# Fitting a minibinder to an Aeromonas DsbE protein

An arginine stands out on one helix of the target, a DsbE family thiol:disulfide interchange protein from Aeromonas, beside a stretch of largely nonpolar strands. A 68-residue minibinder was modelled against this surface. All structures and outcomes here came from computation, and no affinity was measured.

Target sequence (possibly one domain): LFGGAPIYTAALKGEPFVLNVWASWCPNCRAEHPLLGELASAVPLYGLNYRDKGDAARAWLAEAGNPYRAVLADPDGRLALELGVYGTPETYLFAGDGTLLTRHTGLLTREIWQRQFAPLLAKARSNSASQPEVEREVEREVKRQVQESKP

Starting binder: MTEEEAKEKVKELFDVDDLELVDKLPDGSYYFFRGKNGDIISLTSNSLDGKEKFFVYDKKKKKLFILN

Each trial made substitutions in the incumbent, the best binder so far, and was judged against it. Substituted residues are always the binder's, and the partners they touch are the target's.

## Trial 1: Y57A

Binder Tyr57, on the fourth strand, lay against the target's helical Glu82 and Leu83. Trimming it to alanine was expected to hurt. The remaining methyl only grazed Leu83, suggesting that a large side chain was needed to reach this helix.

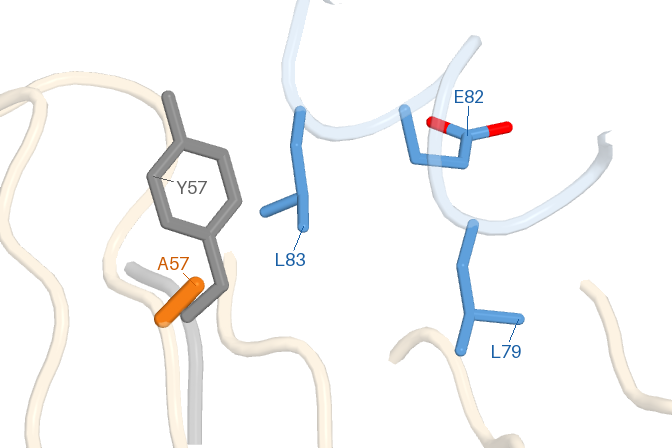
Y57A, with the old side chain gray, the new one orange, and target Leu79, Glu82 and Leu83 blue. The close-ups each come from a single predicted structure, whose polar contacts are dashed; the text goes by what most predictions agree on, which may be fewer bonds.

## Trial 2: E12M, L48F, F55M

Helical Glu12 brushed target Thr9. Loop residue Leu48 touched Asn49, Gly54, Ala57 and Val71, with a backbone hydrogen bond to the last, while strand residue Phe55 covered Tyr46 and Leu72.

Together the substitutions were expected to help, and all were carried forward. The binder shifted: Met12 had no steady partner, Phe48 reached Arg58 and Leu61 but lost the backbone bond, and Met55 settled among target Leu19, Leu48, Leu72 and Leu79. Flexible methionine may have suited that leucine cluster, though its contribution was not isolated.

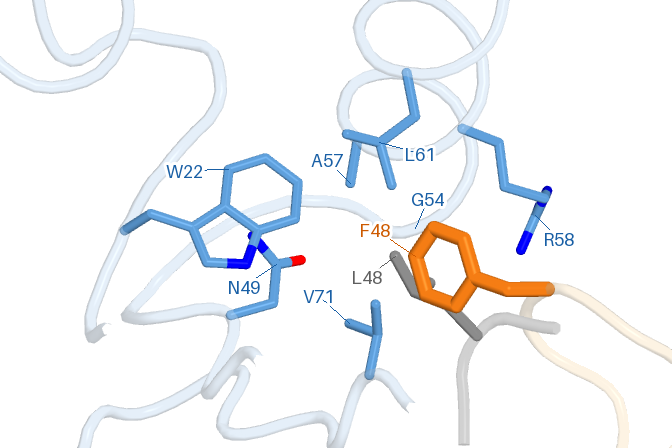
L48F beside target Ala57, Arg58, Leu61 and Val71.

## Trial 3: F48S, I66F, L67V

Phe48 rested on target Ala57, Arg58, Leu61 and Val71. On the fifth strand, Ile66 touched Phe17, Tyr46 and Leu72, and Leu67 skimmed Tyr8.

This set was expected to hurt badly. Phe66 added Leu19 and Val67 found no lasting partner, while Ser48 merely brushed Asn66. Replacing a nonpolar ring with a small polar group probably left its patch uncovered.

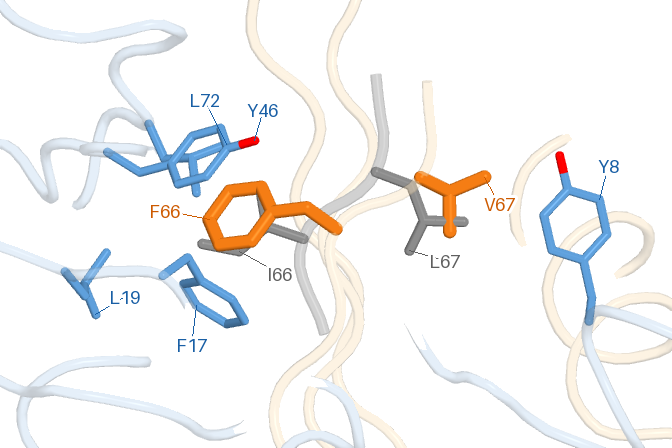
I66F and L67V with target Tyr8, Phe17, Leu19, Tyr46 and Leu72.

## Trial 4: F48L, M55L, L67F

Phe48 and Leu67 started as before, and Met55 sat in the leucine cluster. The substitutions were expected to hurt considerably. Leu48 regained the backbone bond to target Val71 but left Leu61, Leu55 kept only Leu72 and Leu79, and Phe67 made no steady contact. Branched leucine may have reached less of the cluster than methionine.

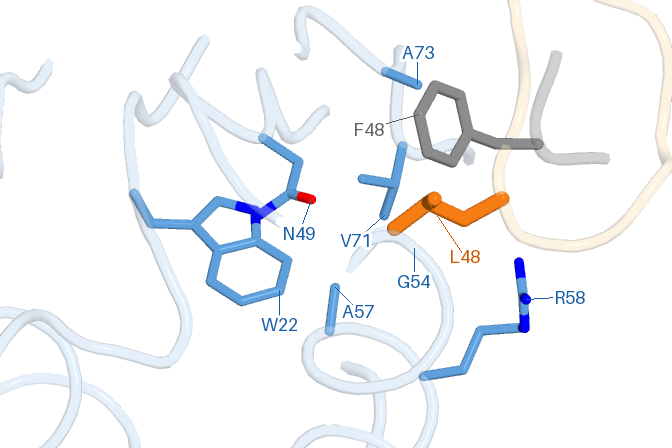
F48L near target Ala57, Arg58 and Val71, with the old binder laid onto the new pose.

## Trial 5: D23E, D39Y, K53F

Asp23, on the first strand, touched target Arg78 but lay near the similarly charged Asp76. Strand residue Asp39 grazed Leu1 and Phe2, and loop residue Lys53 touched Ala70.

The combination was expected to hurt, so the incumbent stayed. Glu23 gained a salt bridge to Arg78 but also pressed against Asp76, where repulsion may have offset it. Tyr39 had no steady partner, and Phe53 still reached only Ala70.

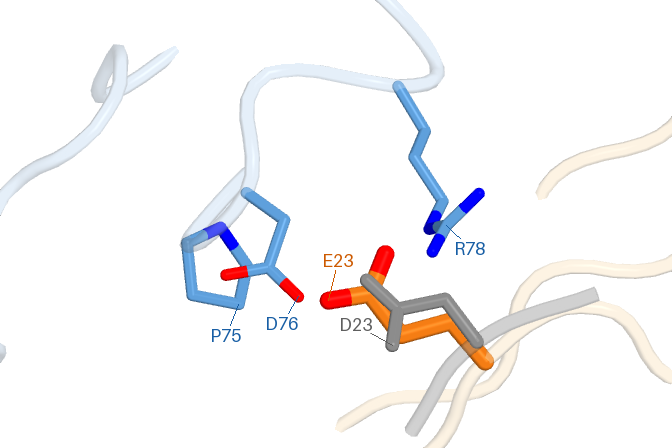
D23E beside target Pro75, Asp76 and Arg78.

## Trial 6: F14I, D23Q, S47T

Loop residue Phe14 touched target Phe2 and Tyr8, Asp23 sat by Asp76 and Arg78, and Ser47 made a backbone hydrogen bond to Arg58.

These changes were expected to hurt. Ile14 and Thr47 lost steady contact, and Gln23 scarcely reached Arg78. Removing the repulsion evidently did not make up for contacts lost at all three positions.

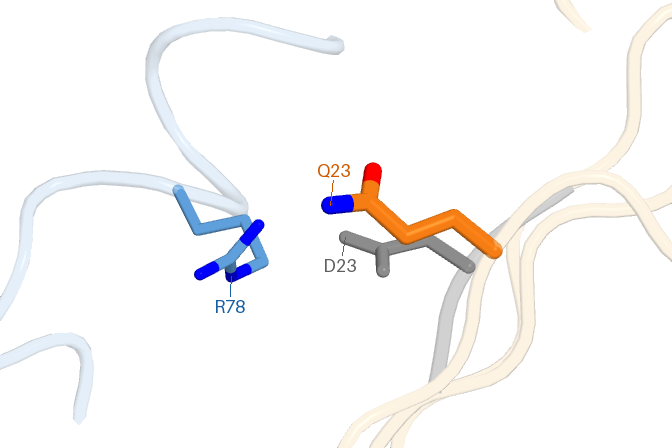
D23Q near target Arg78, with the old binder laid onto the new pose.

## Trial 7: F32E, M55F, Y57F

Phe32, on the second strand, covered target Arg78, Leu79 and Glu82. Met55 occupied the leucine cluster, and Tyr57 touched Leu83.

The trio was expected to hurt. Glu32 traded packing for a negative charge near Glu82, a plausible penalty. Phe55 gained Leu83 but lost target Leu19 and Leu48, while Phe57 touched Glu82 and Leu83.

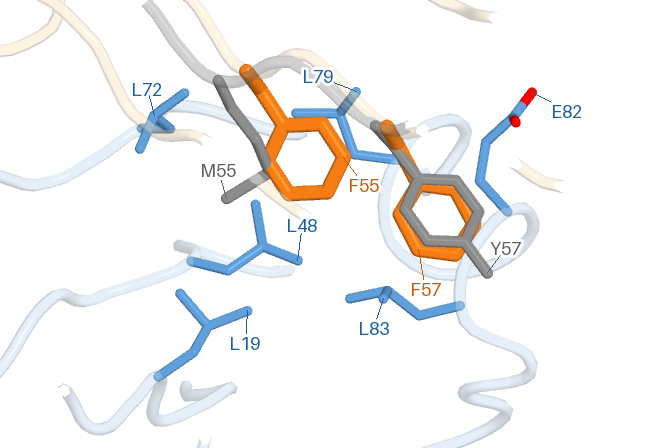
M55F and Y57F with target Leu19, Leu48, Leu72, Leu79, Glu82 and Leu83.

## Trial 8: K53F, L64W, I66L

Lys53 touched target Ala70. Fifth-strand Leu64 lay on Phe94 and bonded backbone to backbone with Gly98, while Ile66 met Phe17, Tyr46 and Leu72.

This variant was expected to hurt severely. Yet Phe53 added Tyr46, and Trp64 added Leu83 while keeping the bond, although Leu66 lost Leu72. The contacts hardly explained so large a loss; tryptophan's bulk may have displaced the binder.

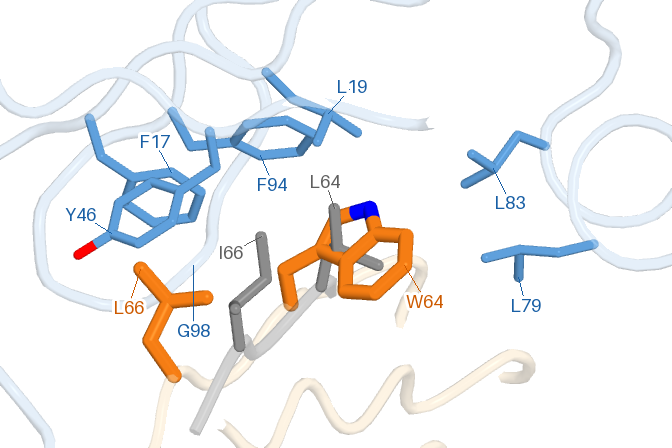
L64W and I66L with target Phe17, Tyr46, Leu83, Phe94 and Gly98.

## Trial 9: N46K

Loop residue Asn46 had no steady target partner in the incumbent. Lysine there was expected to help and was kept. It only brushed Val71, so its own contacts did not explain the gain. The binder shifted, however, bringing its Leu25 and Tyr30 onto target Arg78 and its Ile41 onto Leu79, which suggested an indirect effect.

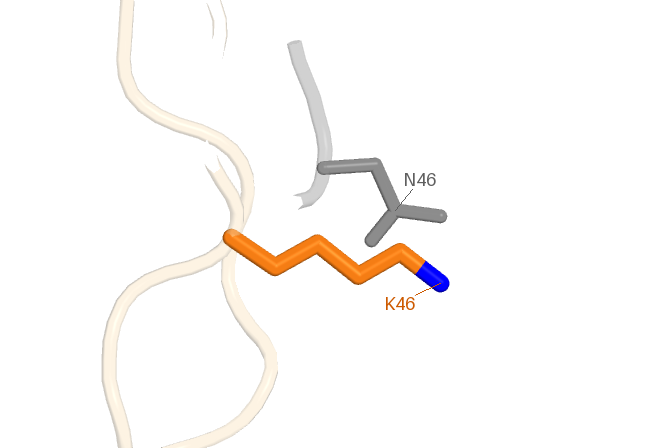
N46K, with the old binder laid onto the new pose and no target residue close enough to draw.

## Trial 10: Y30F, M55F, Y57F

Second-strand Tyr30 lay on target Arg78, Met55 on Leu48, Leu72 and Leu79, and Tyr57 on Glu82 and Leu83.

Three phenylalanines were expected to hurt. Phe30 added Leu79 and Glu82, but Phe57 lost Glu82, and Phe55 touched only Tyr46 and Leu72. Again, a rigid ring seemed to fit the cluster less well.

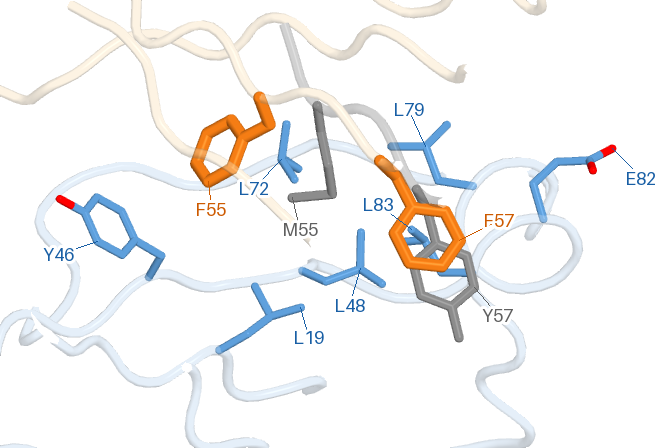
M55F and Y57F with target Tyr46, Leu48, Leu72, Leu79, Glu82 and Leu83.

## Trial 11: S47Q, L64K, L67E

Ser47 hydrogen-bonded to target Val71's backbone, Leu64 touched Phe17 and Phe94 and bonded to Gly98, and Leu67 touched Tyr8.

The substitutions were expected to hurt greatly, and no reliable binding arrangement emerged. Placing charges against aromatic partners was a possible cause, but new contacts could not be assessed.

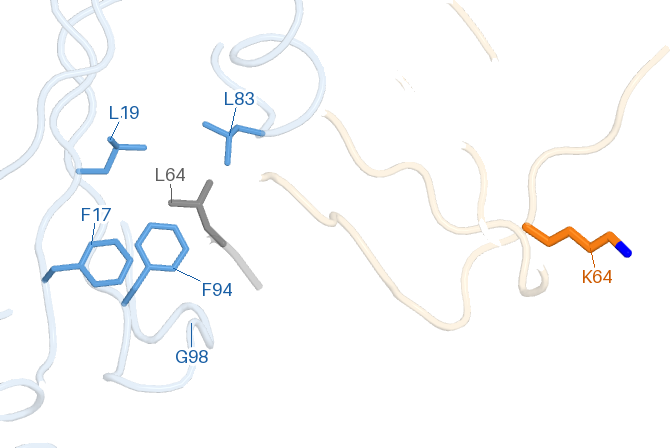
L64K laid onto the earlier pose, near target Phe17, Phe94 and Gly98.

## Trial 12: M12E, Y30F, F48L

Met12 touched target Tyr8, Tyr30 touched Arg78, and Phe48 covered Ala57, Arg58, Leu61 and Val71.

The set was expected to hurt. Phe30 added Leu79, but Glu12 only skimmed Tyr8, and Leu48 kept just Arg58 and Val71. Thinner nonpolar packing may have been responsible.

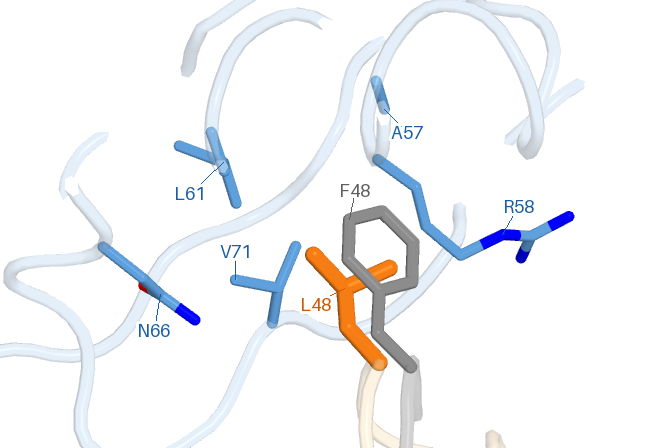
F48L beside target Ala57, Arg58, Leu61 and Val71.

## Trial 13: M12V, L43F, M55W

Met12 lay on target Tyr8, third-strand Leu43 on Asp74 and Leu79, and Met55 on Leu48, Leu72 and Leu79.

Here the changes were expected to hurt substantially. Val12 moved to Val142, Phe43 exchanged Asp74 for Leu72, and Trp55 touched only Leu19 and Leu72. The added rings may have crowded the center of the interface.

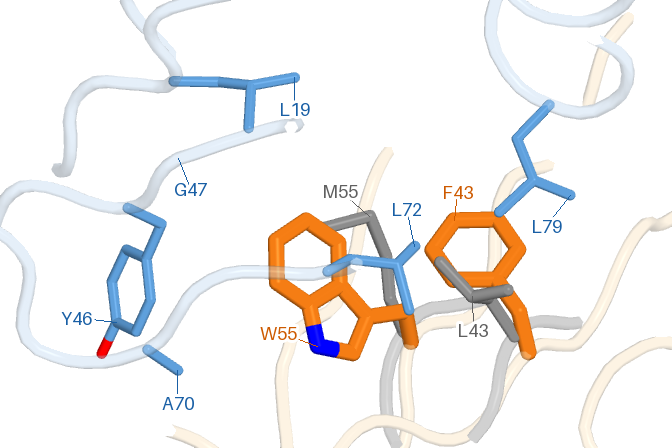
M55W and L43F near target Leu19, Leu72 and Leu79, with the old binder laid onto the new pose.

## Trial 14: Y30F, T44L, F48L

Tyr30 touched target Arg78, third-strand Thr44 had no steady partner, and Phe48 covered its usual patch.

This combination was expected to help and became the incumbent. Phe30 added Leu79, and Leu44 packed against Leu72, Asp74 and Leu79. Leu48 nestled among Trp22, Asn49, Gly54, Ala57, Arg58, Val71 and Ala73, restoring the backbone bond to Val71, while binder Lys46 formed one with Ala73.

Trial 12 shared Y30F and F48L, so Leu44 plausibly filled a gap and helped seat the loop. That trial also lost Met12, however, leaving the credit uncertain.

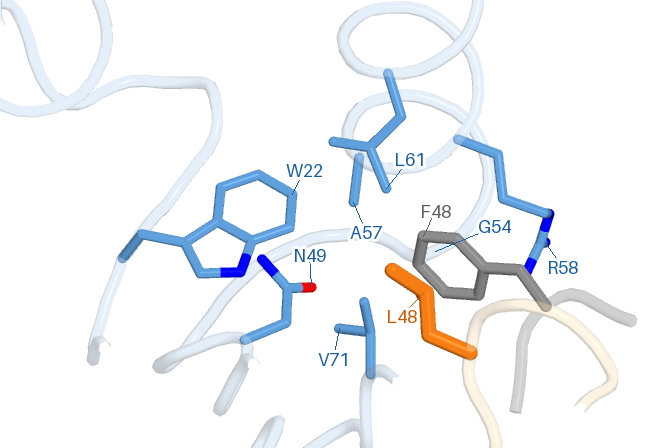
F48L among target Trp22, Asn49, Gly54, Ala57, Arg58 and Val71.

## Trial 15: S45G, K62L, L64H

Loop residue Ser45 grazed target Leu72. On the fifth strand, Lys62 and Leu64 made backbone bonds to Leu100 and Gly98, respectively, and Leu64 also touched Phe17 and Phe94.

The variant was expected to hurt badly, and its placement on the target could not be trusted. Polar histidine may have suited the phenylalanines poorly, or glycine may have loosened the loop.

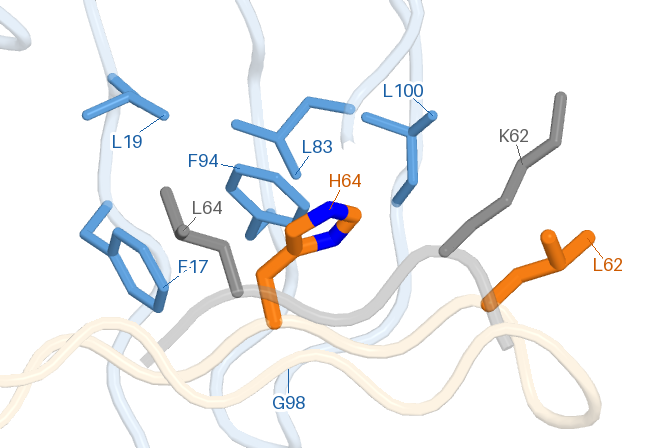
L64H and K62L with target Phe17, Phe94, Gly98 and Leu100.

## Trial 16: F30E, S42Y, L44M

Phe30 covered target Arg78 and Leu79, third-strand Ser42 brushed Leu79 and Glu82, and Leu44 touched Leu72, Asp74 and Leu79.

These substitutions were expected to hurt markedly. Tyr42 packed on Leu79, and Met44 added target Leu48 and Ala73. Glu30, though, lost the ring's packing and approached Asp74, making charge repulsion a likely contributor.

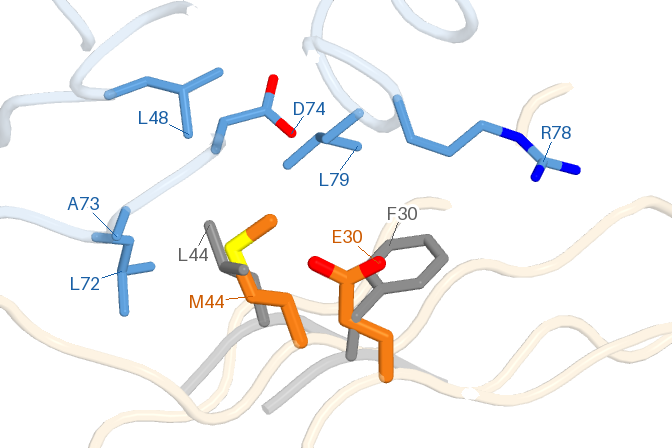
L44M and F30E with target Leu72, Asp74, Arg78 and Leu79.

## What this target wants from a binder

The best design came from trial 14, with a confidently modelled interface and predicted binding far better than the start's. It retained E12M, Y30F, T44L, N46K and F55M, with position 48 back at leucine.

Final binder: MTEEEAKEKVKMLFDVDDLELVDKLPDGSFYFFRGKNGDIISLLSKSLDGKEKFMVYDKKKKKLFILN

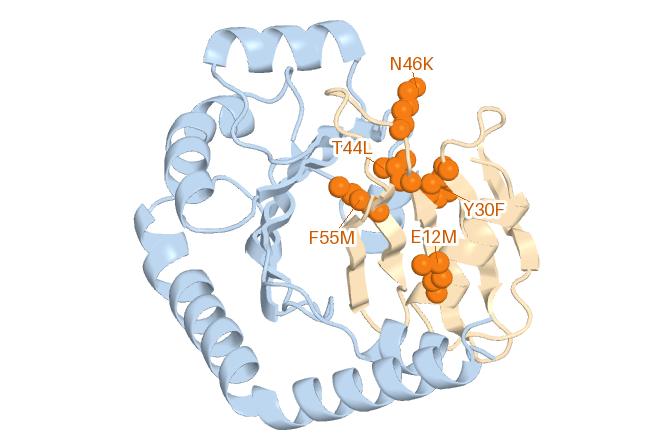
The final complex, with the target pale blue, the binder pale orange, and side chains differing from the start as orange spheres.

The predictions favored a nonpolar center, with binder Leu44 and flexible Met55 against target Leu72 and Leu79. They favored aromatic rings at binder positions 30, 32 and 57 along the helix bearing Arg78, Glu82 and Leu83. Binder position 48 suited leucine or phenylalanine depending on its surroundings, and Lys46 helped, probably indirectly.

Binder Leu64 and Ile66 covered target Phe17, beside backbone bonds to Gly98 and Leu100. Salt bridges lined the rim, joining binder Asp23, Lys59 and Lys63 to target Arg78, Glu82 and Asp97, respectively.

The predictions disfavored glutamate at binder positions 30 and 32, tiny side chains at 48 and 57, rings at 55, and bulky or polar replacements for Leu64. Of these, only Y57A was tested alone, so the other cautions remain inferences from combined substitutions.